Side chain changes in a minibinder against YbeY

The target is YbeY, a bacterial endoribonuclease involved in ribosomal RNA maturation. The site spans several beta strands and the helices and loops beside them, mixing exposed hydrophobic side chains with charged and polar ones.

Target sequence: MSMPPLLEVRNAQRRVRVDLALLQQFSERALHLILKSARIDSGDLQKLRAVSVVFLSDRRMAALHRQFMNMKGATDVITFQHGEIVVSVETAQRNAIRFGTSAREEIKLYIVHGLLHLAGFADTTAAKARKMEAIQGRVVAAANLAAEAQHGGRGI

Starting binder, 63 residues: MKNKKKGVIEYTIKEQIQLALFLAKELGLPEEYEKLKKAYKNPPKEPVSYEEFQEFVREVRKK

In silico complex, binder last:
């Protein structure tokens, strides 16, 4: 029986303020929820020794996107098979404005998106994408609610 | 998130080490960077499973 992956959230940008401790704790709760859920097949994720989440600027995300995917421009999240999830916090900020949310809530969605991809979920069809988006929202909501129960107040 | 996201990127061992080098540089981790650079010059000669490669990278980062 393998141990769950060790998860580390790290910040490589200064363009958008992030509460790293809060996002570390959120990511650990989300990982736990995904691994324990009987409704989520998480065997591929369970096999990983570690998961790394790294926050980048748009500029550095665009460089990564070009270098490793030969695609131009930044994107919100890229997930690498070996357990790396990279997130552009500036994209999160812009999307938060577009959708009337917060950058922090967008970042949470991108982290969970990466975790679900590592668990084996795909968004290659419209039906699969809708299913994945629904699960993402439920995991974020559950992880936020768990923080509130633990601290008697709103998490972020 | 409203646009489709790309799935998990599958990379060779060398490409995964190149990603780890990119991230070590962005995170300002010079000891990890040098260890990874050394590993990139002498890659494993035999195919490894995804799990074995993940452990290799984790051990390099830990040291």
């Amino acid at each position: 029986m393998s141990m769950p992956p060790l998860l580390e959230v790290r910040n490589a940008q200064r363009r958008v303020r992030v509460d790293l401790a809060l996002l570390q704790q959120f990511s650990e709760r989300a990982l736990h929820l995904i691994l324990k859920s009987a409704r989520i097949d998480s065997g591929d994720l369970q096999k990983l020794r570690a998961v790394s989440v790294v926050f980048l600027s748009d500029r550095r995300m665009a460089a990564l996107h070009r270098q490793f995917m030969n695609m131009k421009g930044a994107t919100d999240v890229i997930t690498f098979q070996h357990g790396e999830i990279v997130v552009s916090v500036e994209t999160a900020q812009r999307n938060a404005i577009r959708f009337g949310t917060s950058a922090r809530e967008e970042i949470k969605l991108y982290i969970v998106h990466g975790l679900l991809h590592l668990a084996g979920f795909a968004d290659t069809t419209a039906a699969k994408a809708r299913k994945m988006e629904a699960i993402q929202g439920r995991v974020v909501a559950a992880a936020n609610l768990a923080a509130e129960a633990q601290h008697g107040g709103r998490g972020i | 998130m409203k646009n489709k996201k790309k799935g998990v990127i599958e990379y060779t061992i060398k490409e995964q080490i190149q990603l780890a080098l990119f991230l070590a540089k962005e995170l300002g981790l010079p000891e990890e960077y040098e260890k990874l650079k050394k590993a990139y010059k002498n890659p494993p000669k035999e195919p490894v499973s995804y799990e074995e490669f993940q452990e290799f990278v984790r051990e390099v980062r830990k040291k």

All structures and effects described here come from computation, and none has been measured in an experiment. Each step edits the best design so far, called the parent, and is compared with it. Edits always refer to the binder.

The first step combines p.Lys6Ile and p.Glu26Ile. Lys6, in the binder's N-terminal loop, lies against target Met69 and makes a backbone hydrogen bond to His117. Glu26, in binder helix 1, touches target Leu56 and forms a salt bridge with Arg60. Predicted affinity decreases, and the parent stays. The variant cannot be placed reliably on the target. Losing the charge pair is a plausible cause, though the two edits are not separated.

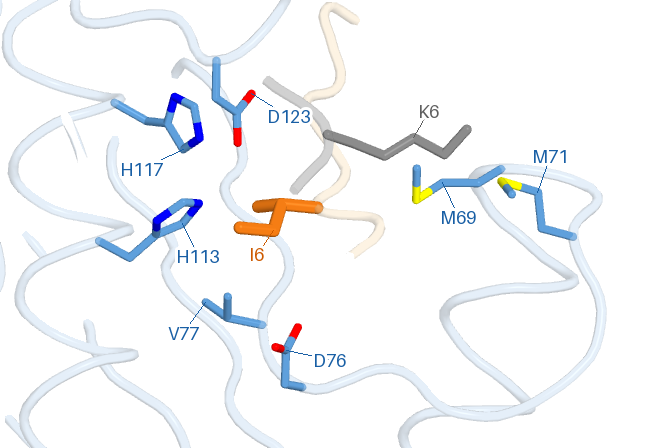
p.Lys6Ile overlaid on the parent's pose near target Met69 and His117, with the old side chain gray, the new one orange and target residues blue. Each close-up shows one of several predicted models, with close polar atoms joined by dashes; the discussion ignores those that don't recur across predictions.

Next come p.Ile9Val and p.Leu19Ala. Binder Ile9 touches target Met69 while its backbone pairs with Thr79 and Gln81, and Leu19 in helix 1 rests on target Phe68, Phe80 and Glu84. The calculation disfavors the pair, which is dropped. No dependable pose emerges, but both edits remove carbon, so they probably leave a hydrophobic patch poorly covered.

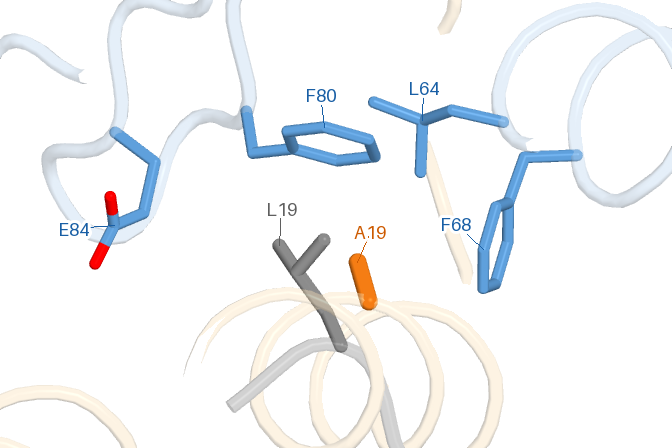
p.Leu19Ala beside target Leu64, Phe68, Phe80 and Glu84.

Step 3 makes p.Leu27Phe, p.Gly28Asp, p.Lys35Ile and p.Tyr50Phe. Leu27, at the end of helix 1, touches target Arg10 and Ala12. Tyr50 in helix 3 meets target Leu48, Gln81 and His82, hydrogen bonding to the His82 backbone. Binder Gly28 and Lys35 have no lasting contacts. The modelled interaction gets stronger, and all four edits are carried forward.

In a shifted pose, Phe27 reaches target Asn11 and Val54 as well, Phe50 moves to target Ala50, and binder Tyr11 gains hydrogen bonds to target Gln81 and His82. The other two edited positions stay off the target. The broader ring at 27 may cover this surface better, but no single edit can take the credit.

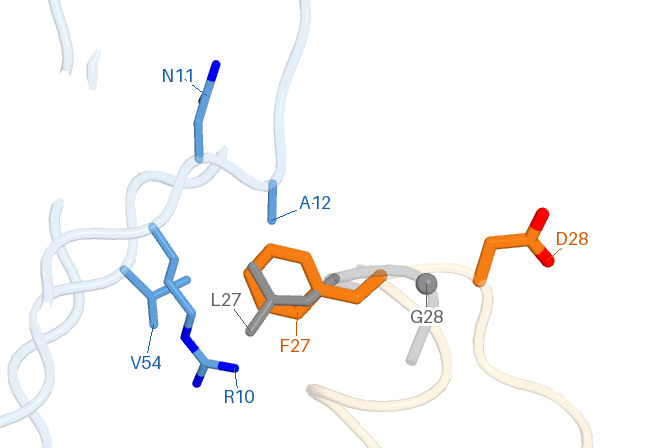
p.Leu27Phe and p.Gly28Asp with target Arg10, Asn11, Ala12 and Val54.

Step 4 brings together p.Val8Lys, p.Leu36Ala, p.Val48Glu and p.Glu51Phe. In the binder's loops, Val8 sits against target Thr79, Gln81 and His117, and Val48 makes a backbone hydrogen bond to target His82. Glu51 in helix 3 pairs with target Arg49, while Leu36 in helix 2 has no steady target partner. This variant is expected to be a much weaker binder and is discarded. Its pose is uncertain, leaving the cause open. A charge in the snug position 8 could be costly, as could poorer packing within the binder.

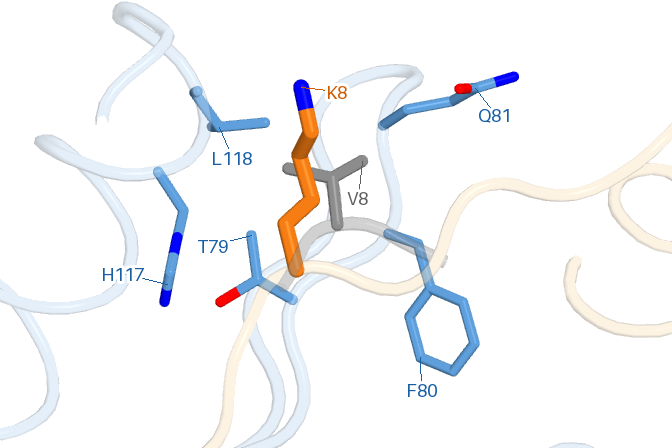
p.Val8Lys among target Thr79, Gln81, His117 and Leu118.

Step 5 is p.Tyr11Leu alone. This loop tyrosine lies against target Phe80, Gln81, His82 and Glu84, with hydrogen bonds to the last three. The edit is predicted to boost binding and joins the parent. The binder repositions, with Leu11 on target Phe68 and Phe80 and binder Gln16 against target His82. A compact nonpolar side chain between two aromatic rings is apparently worth more here than the hydrogen bonds, which have to compete with water.

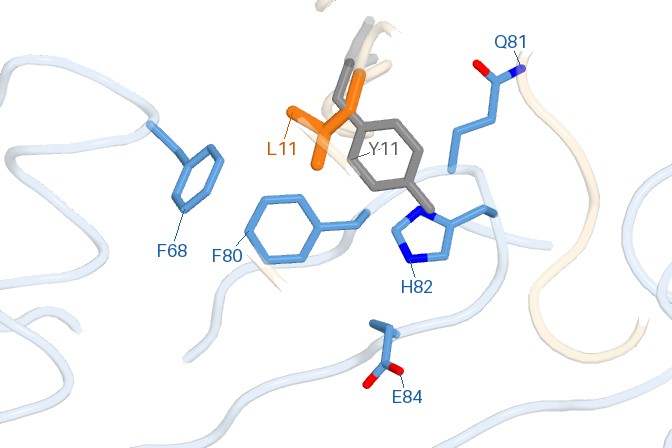
p.Tyr11Leu with target Phe68, Phe80, Gln81, His82 and Glu84.

Step 6 takes p.Glu51Phe by itself, replacing a glutamate that leans on target Arg49. Predicted affinity increases, so the edit is kept. The pose adjusts, and Phe51 lies on target Leu6, Glu8 and Ala50. Binder Glu52 now meets target Arg49 and Ala50, and binder Phe50 gains a backbone hydrogen bond to target Glu84. The ring probably helps seat helix 3 on the strands. This edit was also part of step 4, which shows how a group can hide a useful change.

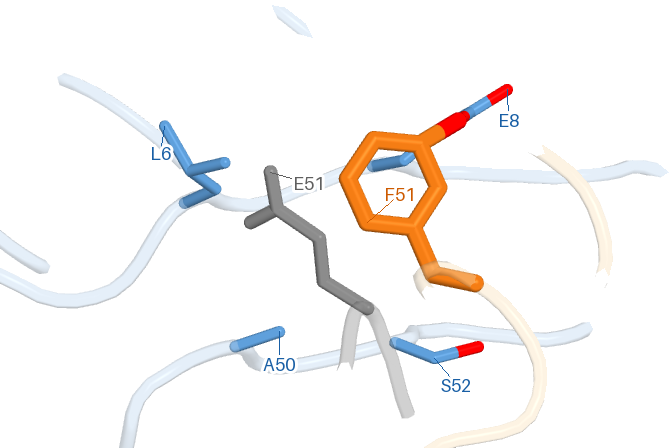
p.Glu51Phe near target Leu6, Glu8, Ala50 and Ser52, with the old binder overlaid on the new pose.

Step 7 pairs p.Ser49Gly, just before helix 3, with p.Gln54Thr, inside it. Ser49 only grazes target Ala50 and Glu84, and Gln54 just reaches target Arg10. The pair is favored by the calculation and is retained. Thr54 hydrogen bonds to target Arg10, Gly49 stays at the fringe, and binder Val48 recovers a backbone bond to target His82 that was lost in step 5. The short hydroxyl side chain, the more flexible loop or both could be responsible.

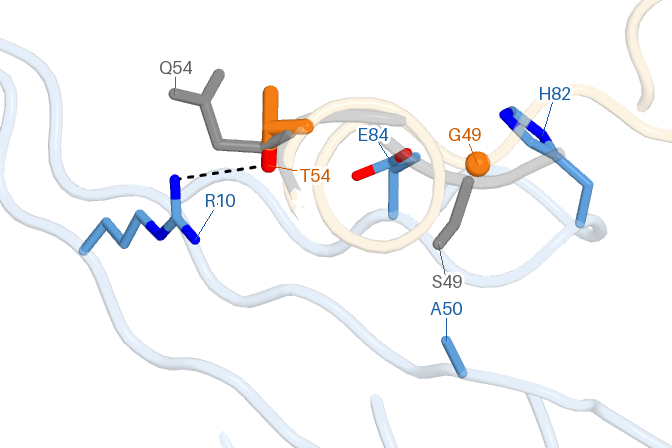
p.Ser49Gly and p.Gln54Thr with target Arg10, Ala50, His82 and Glu84.

In step 8, p.Ala20Asn changes a helix 1 residue with no regular target contact. Predicted affinity is essentially unchanged, and the parent keeps alanine. Asn20 finds no partner either, which likely explains the indifference despite small contact changes elsewhere.

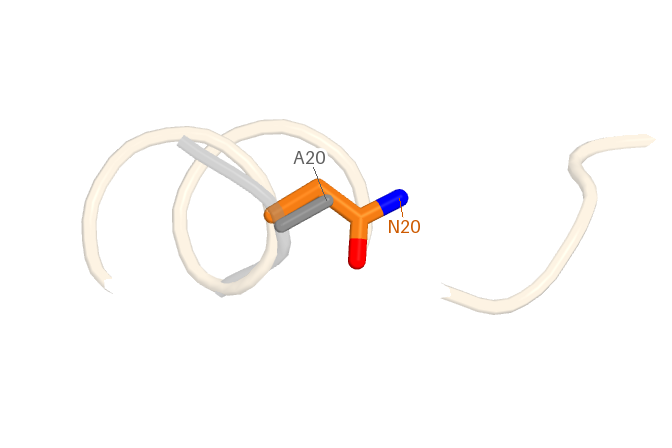
p.Ala20Asn, with no target residue near enough to draw.

Step 9 tries p.Ile9Leu and p.Phe22Tyr. The Ile9 side chain touches target Met69 and Phe80, and Phe22 in helix 1 lies along a target helix at Arg60, Ala63 and Leu64. The modelled interaction gets much weaker, and neither edit is kept. Leu9 preserves the backbone pairing and adds target Phe68, while Tyr22 hydrogen bonds to the backbone of target Arg60 but leaves Ala63. These contacts do not readily explain so large a drop. Burying a hydroxyl or moving the branch point at position 9 might be to blame.

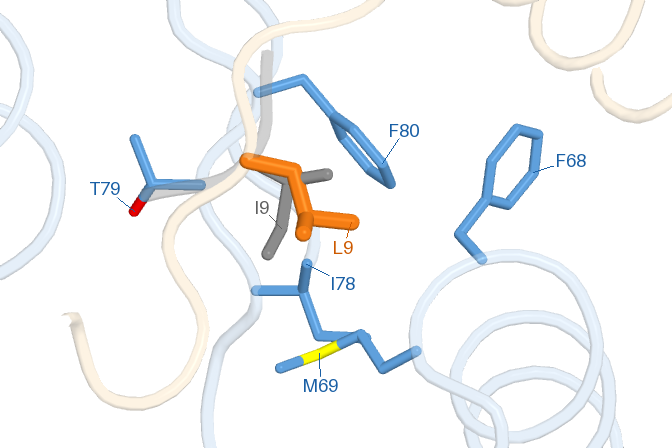
p.Ile9Leu beside target Phe68, Met69, Thr79 and Phe80.

Step 10 consists of p.Leu11Tyr, p.Gln16Glu, p.Thr54Ile and p.Glu55Leu. Leu11 covers target Phe68 and Phe80, Gln16 touches target His82, and Thr54 bonds to target Arg10, which Glu55 only brushes. The set is strongly disfavored by the calculation, so the parent stands. Tyr11 regains its polar contacts but gives up target Phe68, Glu16 and Ile54 lose their partners, and Leu55 rests on target Arg10. The result agrees with step 5, although the lost contacts at 16 and 54 may also contribute.

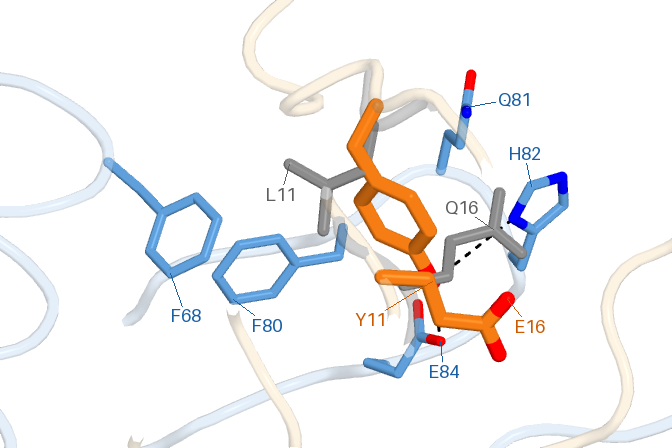
p.Leu11Tyr and p.Gln16Glu with target Phe68, Phe80, Gln81, His82 and Glu84.

Step 11 applies p.Phe50Tyr and p.Phe51Glu, both returns to starting residues. Phe50 has its backbone bond to target Glu84, and Phe51 lies on target Glu8. Predicted affinity decreases sharply, and both phenylalanines stay. Tyr50 contacts target Ala50, Ser52 and His82 in place of the Glu84 bond, and Glu51 returns to target Arg49. This probably undoes the seating of helix 3 seen in step 6.

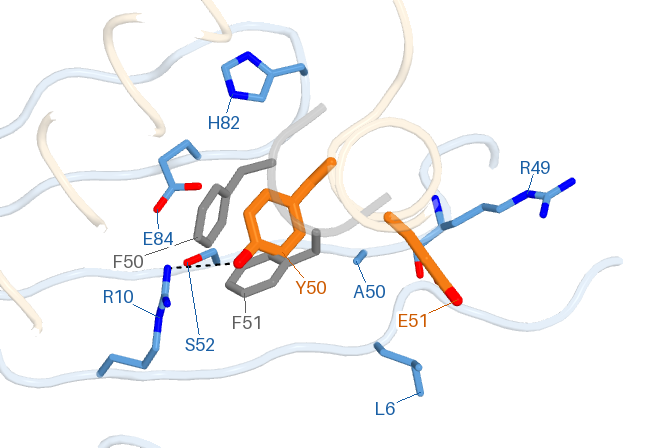
p.Phe50Tyr and p.Phe51Glu near target Arg49, Ala50, Ser52 and His82, with the old binder overlaid on the new pose.

Step 12 introduces p.Lys4Leu, p.Leu11His, p.Leu23Tyr and p.Phe27His. Lys4 has no stable contact, Leu11 sits on target Phe68 and Phe80, Leu23 in helix 1 touches target Val54, and Phe27 spans target Arg10 to Ala12 and Val54. Together the edits are predicted to diminish binding greatly, and they are set aside. There is no trustworthy pose to inspect, but putting polar groups at three hydrophobic contact positions is a likely cause.

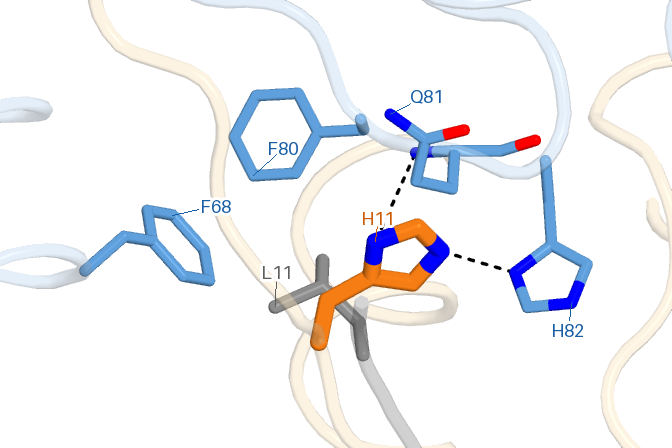
p.Leu11His beside target Phe68, Phe80, Gln81 and His82.

Step 13 tests p.Lys6Arg with p.Phe27Met. Lys6 skims target His117 and Asp123, and Phe27 holds the patch just described. The variant is expected to be a weaker binder and is not adopted. Arg6 touches target Thr124, while Met27 keeps target Arg10, Ala12 and Val54 but misses Asn11. Leucine missed it too, suggesting that a flat ring fits better than an aliphatic chain, though the arginine may share the blame.

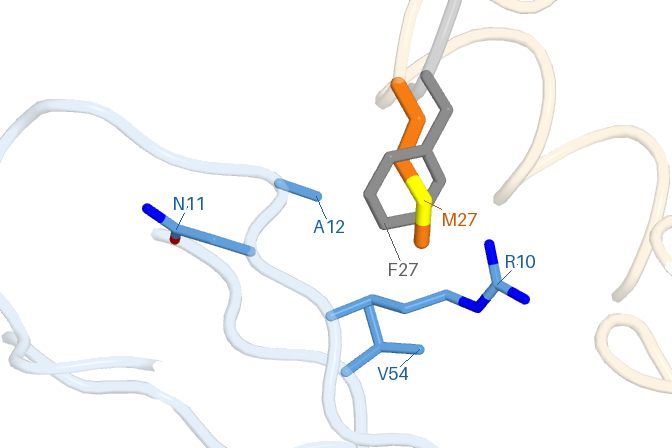
p.Phe27Met with target Arg10, Asn11, Ala12 and Val54.

Step 14 makes p.Val8Ile and p.Ala39Leu. Val8 contacts target Thr79, Phe80 and Gln81, whereas Ala39 in helix 2 is off the interface. The modelled interaction gets stronger, and both edits enter the parent. Ile8 stretches from target Thr79 and Gln81 to His117 and Leu118, so its extra carbon plausibly fills space between strand and helix. Leu39 does not engage the target, but an effect through the binder's fold cannot be excluded.

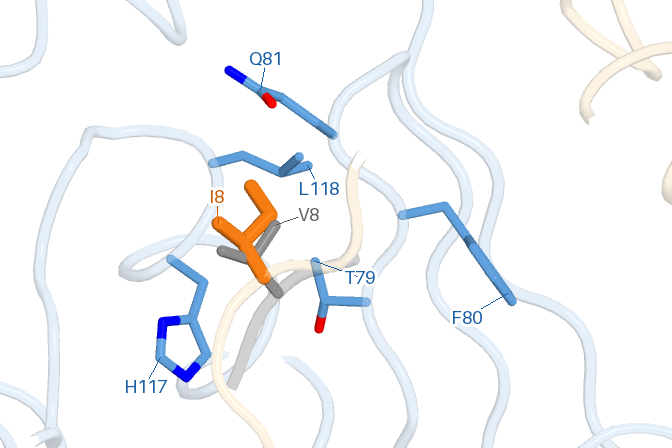
p.Val8Ile among target Thr79, Phe80, Gln81, His117 and Leu118.

Step 15 is p.Phe50Lys, at a residue whose only steady contact is the backbone bond to target Glu84. The calculation strongly disfavors it, and Phe50 remains. Lys50 holds nothing on the target, the pose moves, and binder Phe51 and Glu52 come off target Glu8 and Arg49, respectively. The ring may therefore matter for positioning helix 3.

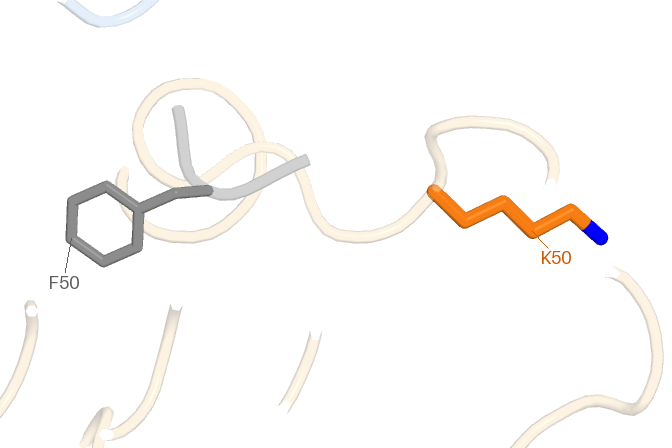
p.Phe50Lys with the old binder overlaid on the new pose and no target residue close enough to draw.

In step 16, p.Lys4Thr replaces a loop lysine that makes glancing contact with target Met71. The modelled interaction is about as strong as before, and the parent is unchanged. Thr4 only brushes target Met69, so this position seems peripheral.

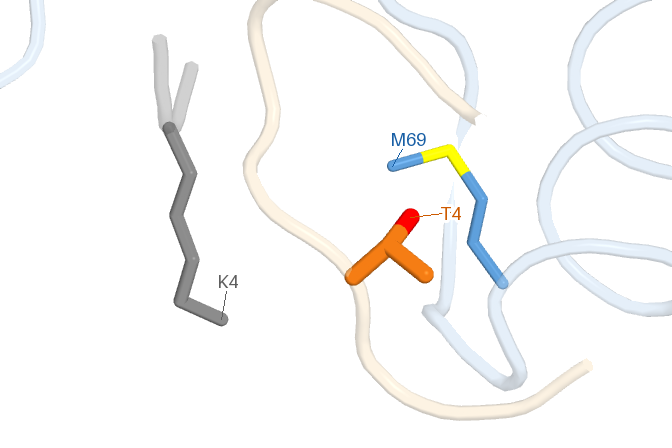
p.Lys4Thr near target Met69, with the old binder overlaid on the new pose.

Step 17 combines p.Glu10Ser and p.Leu23Val. Loop residue Glu10 lies against target Gln81, and Leu23 against target Val54. Predicted affinity decreases steeply, and the edits are dropped. Ser10 hydrogen bonds to target Gln81, but Val23 loses its contact. As the pose shifts, binder Leu11 leaves target Phe68, and binder Leu19 leaves target Leu64 and Glu84. Valine may be too short, and it suits helices less well than leucine, although its effect is not isolated.

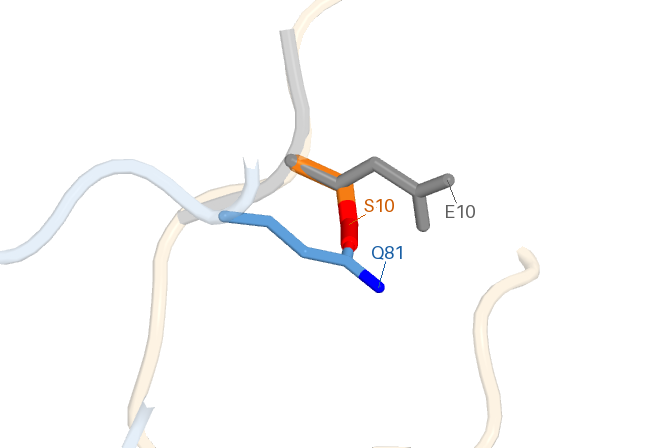
p.Glu10Ser beside target Gln81.

The best design overall is the one from step 14, which has a confidently modelled interface and is expected to be a much stronger binder than the start. It carries p.Val8Ile, p.Tyr11Leu, p.Leu27Phe, p.Gly28Asp, p.Lys35Ile, p.Ala39Leu, p.Ser49Gly, p.Tyr50Phe, p.Glu51Phe and p.Gln54Thr.

Final sequence: MKNKKKGIIELTIKEQIQLALFLAKEFDLPEEYEILKKLYKNPPKEPVGFFEFTEFVREVRKK

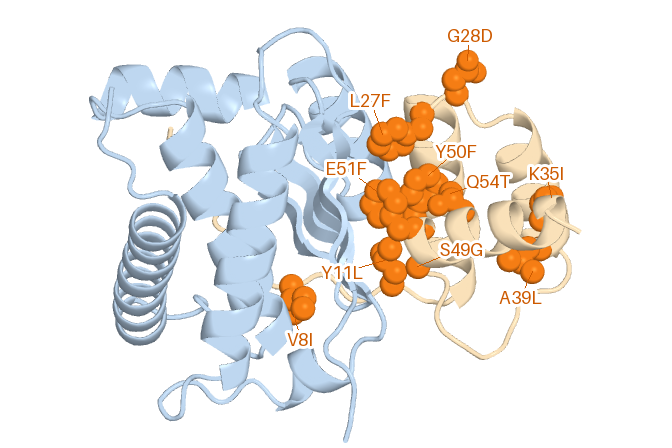
The final complex, with the target pale blue, the binder pale orange and side chains that differ from the start as orange spheres.

Against this target, the predictions favor well-fitted hydrophobic side chains. In the binder's loop, that means isoleucine at 8 reaching target His117 and Leu118, isoleucine at 9 with its backbone paired to target Thr79 and Gln81, and leucine at 11 on target Phe68 and Phe80. Helix 1 continues the surface with Leu19, Phe22, Leu23 and Phe27, edged by a salt bridge from Glu26 to target Arg60. In helix 3 they favor phenylalanine at 50 and 51, with binder Glu52 pairing with target Arg49. Single edits support the choices at 11, 50 and 51, while the rest are inferred from grouped edits and contacts. The predictions argue against shortening these hydrophobic side chains, giving them a charge, or trading their packing for extra hydrogen bonds.